# Shaping a minibinder for a RimI-like acetylase

The target is a ribosomal protein S18 acetylase RimI-like enzyme from Gammaproteobacteria.

Target sequence: MDTKVIYVERDKHYLEFNDLFEEYASDLPEEVRSKVVGQLFELPYFHGFICFVNNQPAACAVCYESFSTYRSMKLLNVHDFMVSERYRGKGLGKILLNGIEQYCNANEYLKITLEVNNNNTVAKKLYQSCGFEDYQVEQKDLNHWQKYLV

Starting 91-residue minibinder: SLKIEELEKKLKKEVKKQFAGEGEKDANVSVNPDGNIRVWYVTKKGGFVFYWFDPDADDKEDDDIFPDLSPEVKELVKELKKEVREYRKRQ

In silico complex, binder last:
């Protein structure tokens, strides 16, 4: 099955990316869900990717760029990652991650990061097959703290 | 395989030729260990396209699916798919 992964630009694939995001976030109230993709394209650190199969939108990722000060290199976090239900079980997750990786290689990123629930064995197997490994933050006894402002 | 490596090199040159005139920044071609063919390019304006070709997929579908690829690039992809299939038969 031949496929294509594209960096998403607002003026080219907005509707297709938005449709996939609407499926992904179907548990959000429509008022919130319908605005998110427009908001994402206003963020200078947002990078979107969409995977097509036979010219049909099949998978997408919402990514955020950050920076390692000590390494002086860009980082990319894969924040939201989905394969449309219609296209699951066809290896598209691996293809999408491969495309994101090549984008990062071509643009001199240091690494790609993501978060996955410890009990999500299916997703962890996919990520491991793509070369991801557990980051050692937990092994260094590092704590993450938060303060809500709303 | 030497034939696969030669075709990868030819395909990479043809991809660079097709996209070089309007600000191609980087391009590459590789065959994965599982036989799938990866072709990608990046433009200086930040555009990015990554193609994943299955050597067992029908080449006619590629002509309809990827109209942005030149006939020369598509022909080399077709040849590379054939060589991957033949290499697997000899293994």
């Amino acid at each position: 099955m031949d496929t294509k992964v594209i960096y998403v630009e607002r003026d080219k694939h907005y509707l297709e990316f938005n449709d996939l995001f609407e499926e992904y976030a179907s548990d959000l109230p429509e008022e919130v869900r319908s605005k998110v993709v427009g908001q994402l394209f206003e963020l200078p650190y947002f990078h979107g990717f969409i995977c097509f199969v036979n010219n049909q939108p099949a998978a997408c990722a919402v990514c955020y760029e950050s920076f390692s000060t000590y390494r002086s290199m860009k980082l990319l976090n894969v924040h939201d990652f989905m394969v449309s239900e219609r296209y699951r079980g066809k290896g598209l997750g691996k293809i999408l991650l491969n495309g994101i990786e090549q984008y990062c290689n071509a643009n001199e990123y240091l690494k790609i990061t993501l978060e996955v629930n410890n009990n999500n064995t299916v997703a962890k197997k996919l990520y491991q097959s793509c070369g991801f490994e557990d980051y050692q933050v937990e092994q260094k006894d590092l704590n993450h703290w938060q303060k809500y402002l709303v | 395989s030497l034939k696969i490596e030669e075709l990868e090199k030819k395909l990479k040159k043809e991809v660079k030729k097709q996209f070089a005139g309007e600000g191609e920044k980087d391009a590459n071609v590789s065959v994965n260990p599982d036989g799938n063919i990866r072709v990608w390019y990046v433009t200086k304006k930040g555009g990015f396209v990554f193609y994943w070709f299955d050597p067992d997929a029908d080449d006619k579908e590629d002509d309809d699916i990827f109209p942005d690829l030149s006939p020369e690039v598509k022909e080399l992809v077709k040849e590379l798919k054939k060589e991957v299939r033949e290499y697997r038969k000899r293994q």

The target's site comprises its N-terminal M1 and D2, a strand running from T3 to Y7, a helix face from I95 to N107, and nearby loop residues including N54, N55 and E108. All structures and binding outcomes here come from computation, not experiment.

Substitutions are always in the binder, and each design is built on and compared with the best design so far.

## Design 1

Is D26K tolerated without loss of predicted affinity? Yes, and affinity even improves.

D26, in binder strand 1, grazes target A106, whereas K26 makes no lasting contact. Elsewhere, the backbone of binder I65 gains a hydrogen bond to target K4. A positive charge may suit the region near target E108, but direct contacts do not explain the gain. D26K is carried forward.

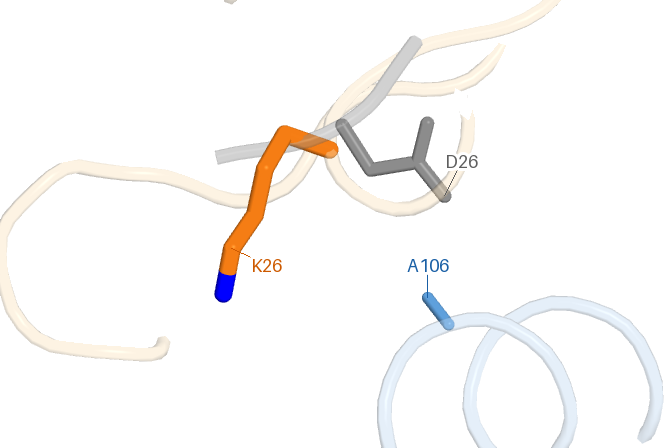
D26K beside target A106, with the old side chain gray, the new one orange and the target blue. In every panel, a dashed line is a polar contact in that particular model; some don't hold up in repeat predictions, and the text doesn't count them.

## Design 2

Is modelled complex formation favoured or disfavoured by F53H? Strongly disfavoured.

F53, in binder strand 3, rests against target D2. Histidine keeps that contact and adds a hydrogen bond to it. The bond apparently cannot make up for replacing a hydrophobic ring with a smaller, polar one. F53 stays.

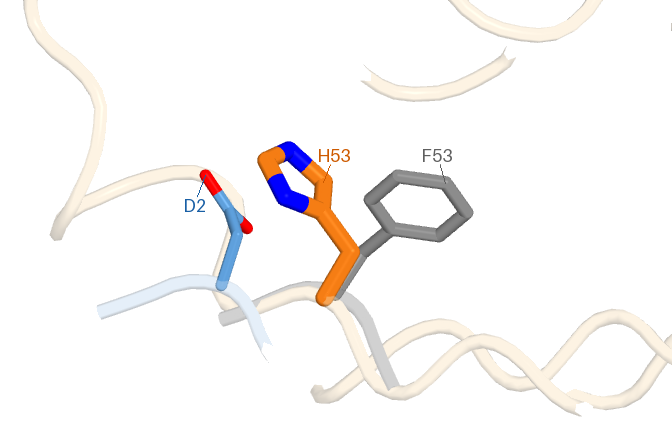
F53H beside target D2.

## Design 3

Would the D34N+F50D variant be expected to bind better or worse than the best design so far? Far worse.

F50, in binder strand 3, pairs its backbone with target V5 and lays its ring against target V5, N98, G99 and Q102. Aspartate keeps only the backbone bond, and binder R38 and W52 lose their contacts with the target helix too. The loop substitution D34N removes just a glancing contact with target K94. Trading the ring for a charge is the likelier cause, though neither substitution is tested alone. Both are dropped.

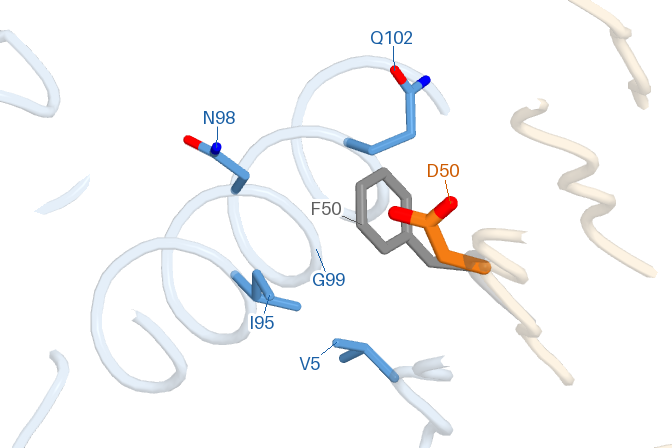
F50D with target V5, I95, N98, G99 and Q102.

## Design 4

True or false: V42W+F50I changes predicted binding very little. False; it deteriorates sharply.

In binder strand 2, V42 only brushes target A106, while tryptophan lies against both A106 and N107. Binder I50 keeps the backbone pairing and still meets target V5 and Q102, but misses N98 and G99. Binder R38 and W40 also lose helix contacts. Hydrophobicity at position 50 may be insufficient without a ring's reach, or W42 may disturb its neighbours. Neither is kept.

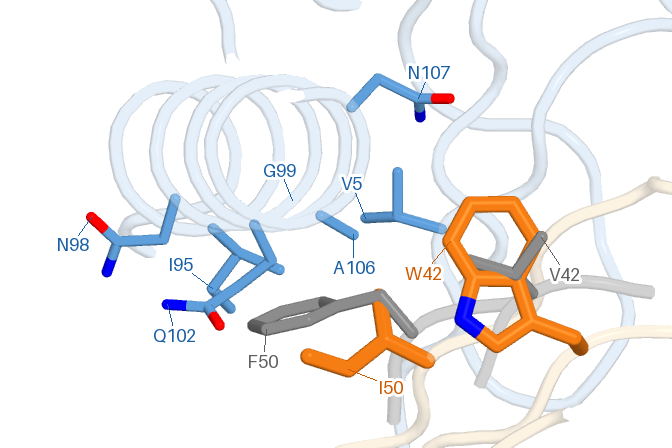
V42W+F50I with target V5, N98, G99, Q102, A106 and N107.

## Design 5

Does G47R+F48Y leave predicted affinity intact? No, it drops steeply.

In binder strand 3, G47 skims target Y7 and E9, while F48 pairs its backbone with target Y7 and presses against Q102 and Y103. The variant cannot be placed reliably on the target, so its contacts are unknown. Crowding by the arginine or the added hydroxyl is one possibility. Both substitutions are discarded.

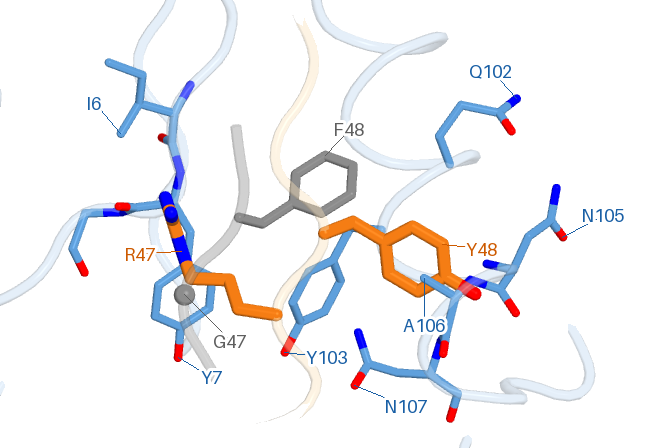
G47R+F48Y laid onto the earlier design's pose, near target I6, Y7, V8, Q102 and Y103.

## Design 6

Is E24I+I65N tolerated without loss of computed affinity? Yes, and affinity rises.

In binder helix 2, I65 sits against target N54. Asparagine preserves that contact and adds a hydrogen bond to N54, although the backbone bond to target K4 goes. Binder F48 and V49 gain packing, while loop position 24 has no stable target contact before or after. Matching amide to amide plausibly helps, but its contribution is not isolated. Both substitutions are carried forward.

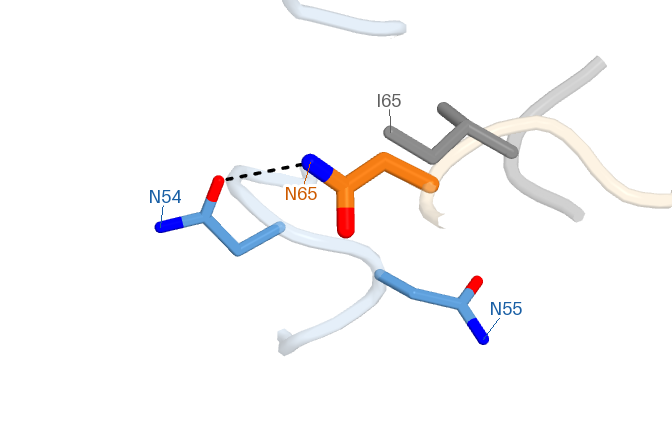
I65N beside target N54 and N55.

## Design 7

Is complex formation predicted to be favoured or disfavoured by K26M? Disfavoured.

Binder K26 hardly reaches target A106, whereas methionine settles against it. That extra packing does not explain the decline, which may instead reflect losing a positive charge near target E108. K26 stays.

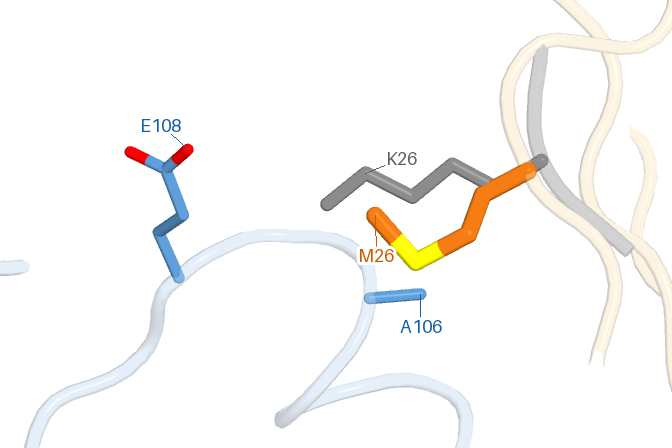
K26M with target A106 and E108.

## Design 8

Would A57L+D62Q be expected to bind better or worse than the best design so far? Worse.

Binder loop residue A57 lightly touches target M1 and D2, and leucine makes firmer contact with D2. In binder helix 2, glutamine removes D62's negative charge from beside target D2 but gives up most of its packing there. Lost packing or leucine's bulk may outweigh the eased repulsion. Both are dropped.

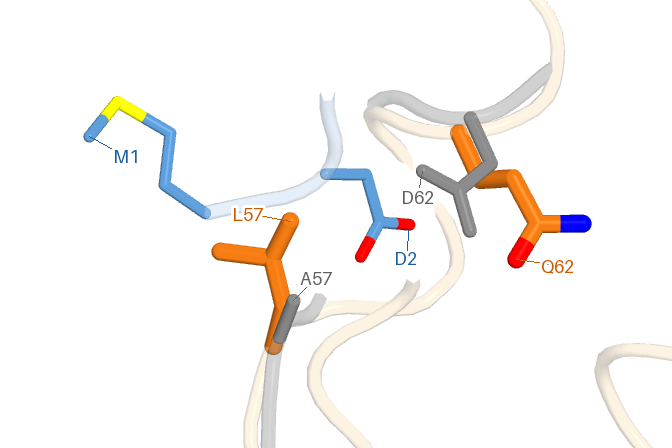
A57L+D62Q beside target M1 and D2.

## Design 9

True or false: Y51H makes little difference to modelled binding. False; it becomes much weaker.

Y51, in binder strand 3, lies against target K4, and so does histidine. The contacts therefore leave the loss unexplained, though tyrosine's larger ring may be a better surface for the lysine side chain. Y51 stays.

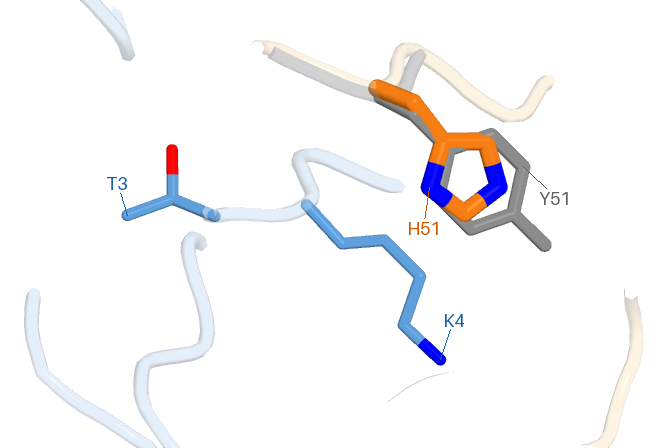
Y51H with target T3 and K4.

## Design 10

Does F53W leave computed affinity intact? No, it falls sharply.

Unlike phenylalanine, tryptophan scarcely meets target D2. Next door, binder D54 loses its hydrogen bond and packing with target M1. Together with F53H, this suggests that the position depends on a close fit that not every aromatic ring provides. F53 is retained.

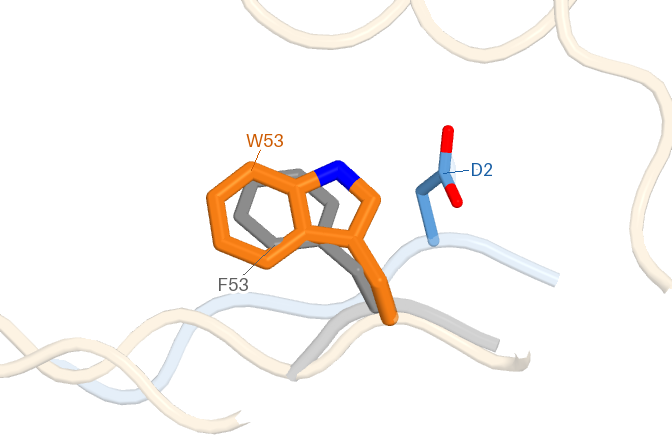
F53W beside target D2.

## Design 11

Is W40L tolerated without loss of predicted affinity? No, much is lost.

W40, in binder strand 2, hydrogen-bonds to target Q102 and covers both Q102 and A106. Leucine retains only the packing against Q102. Tryptophan's broad ring and NH donor probably both suit this partly polar helix face. W40 stays.

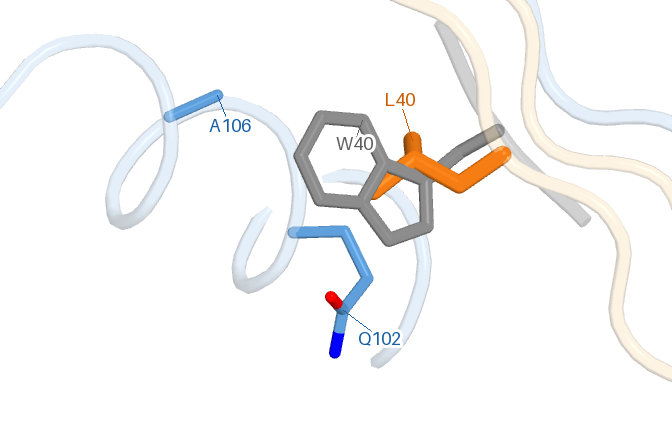
W40L with target Q102 and A106.

## Design 12

Is modelled complex formation favoured or disfavoured by W40Y+F53V? Disfavoured.

Binder Y40 still covers target Q102 and A106 but lacks the hydrogen bond, and the shorter V53 makes only marginal contact with target D2. Either loss could contribute, and new hydrogen bonds from binder K25 and E61 apparently do not compensate. Neither substitution is kept.

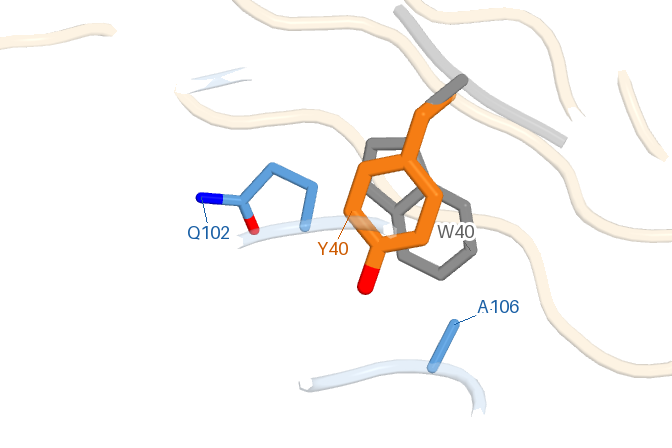
W40Y with target Q102 and A106.

## Design 13

Would D62V+D68E be expected to bind better or worse than the best design so far? Better.

Valine at binder position 62 removes a negative charge beside target D2, which it only grazes. In a binder loop, E68 preserves D68's salt bridge to target K4. Binder A57 now meets target M1, and binder E61 hydrogen-bonds to the backbone of target D2, though it brings its own charge close. Since Design 8 also neutralises position 62, charge relief may be only part of the reason. Both substitutions are carried forward.

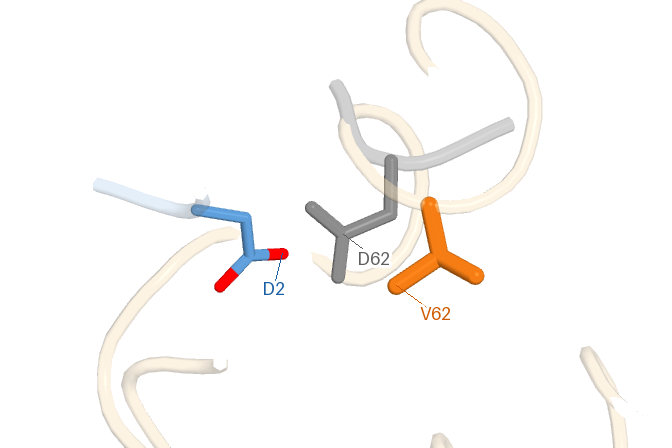
D62V beside target D2.

## Design 14

True or false: E61L+F66Q hardly alters predicted binding. False; it deteriorates greatly.

Leucine in binder helix 2 removes E61's repulsion with target D2, but also its hydrogen bond and most of its packing. Binder loop residue F66 spans target D2, T3 and K4, whereas glutamine merely brushes T3 and K4. Both changes probably loosen the hold on the target's N-terminal segment, and both are dropped.

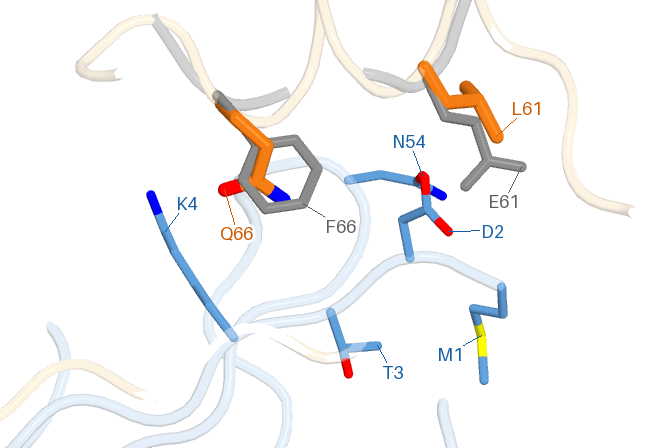
E61L+F66Q with target M1, D2, T3, K4 and N54.

## Design 15

Does E68N+K81R leave modelled affinity intact? No, it drops.

In binder helix 3, arginine maintains K81's salt bridge to target D2. Neutral N68 loses the bridge to target K4, making it the likelier cause, although the two effects are not separated. Neither is kept.

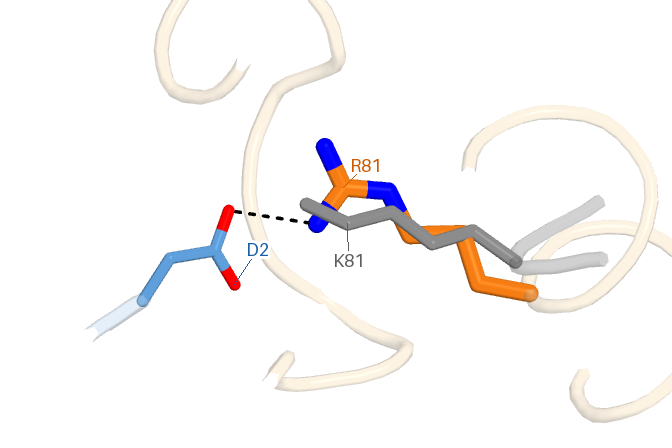
K81R beside target D2.

## Design 16

Is K26A+G46F tolerated without loss of predicted affinity? No, affinity declines.

In the best design so far, binder K26 hydrogen-bonds to the backbone of target A106 and forms a salt bridge with target E108. Alanine does neither. In binder strand 3, G46F exchanges faint contacts with target Y7 and Y103 for an equally faint one with K12. The added ring seems to offer little in return for the lysine's lost interactions. Both are discarded.

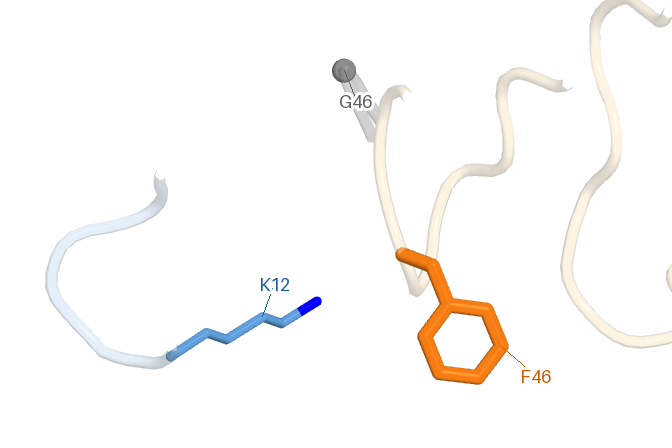
G46F near target K12, with the old binder laid onto the new pose.

## What this target wants from a binder

The overall best is Design 13, carrying E24I+D26K+D62V+I65N+D68E. It is predicted to bind far better than the start, with a confidently modelled interface.

Final sequence: SLKIEELEKKLKKEVKKQFAGEGIKKANVSVNPDGNIRVWYVTKKGGFVFYWFDPDADDKEVDDNFPELSPEVKELVKELKKEVREYRKRQ

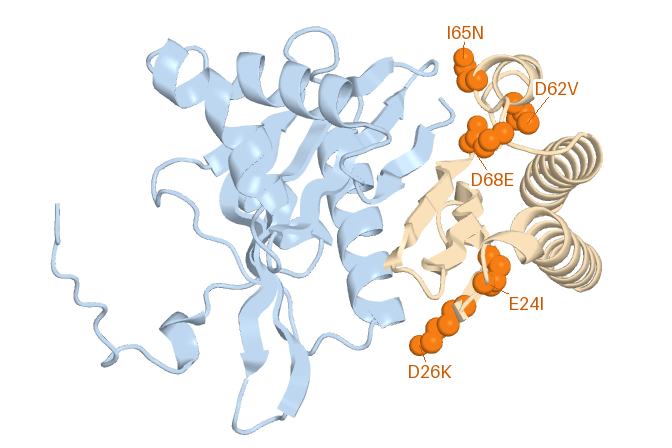
The final complex, with the target pale blue, the binder pale orange and side chains that differ from the start as orange spheres.

The predictions favour a binder strand whose F48, F50 and W52 pair backbones with target Y7, V5 and T3 while laying aromatic rings against the target helix. Binder W40 extends that surface and hydrogen-bonds to target Q102. Binder Y51, F53 and F66 supply further rings along target D2 to K4.

Around this core, they favour complementary polar groups: lysine at binder position 26 for target E108, asparagine at 65 for target N54, an acid at 68 for target K4, and a base at 81 for target D2. Valine at binder position 62 is favoured together with E68.

They argue against shrinking the aromatic residues or making them more polar, enlarging F53, and giving up salt bridges. An added contact is no guarantee of improvement, as F53H and K26M each gain one yet lose predicted affinity.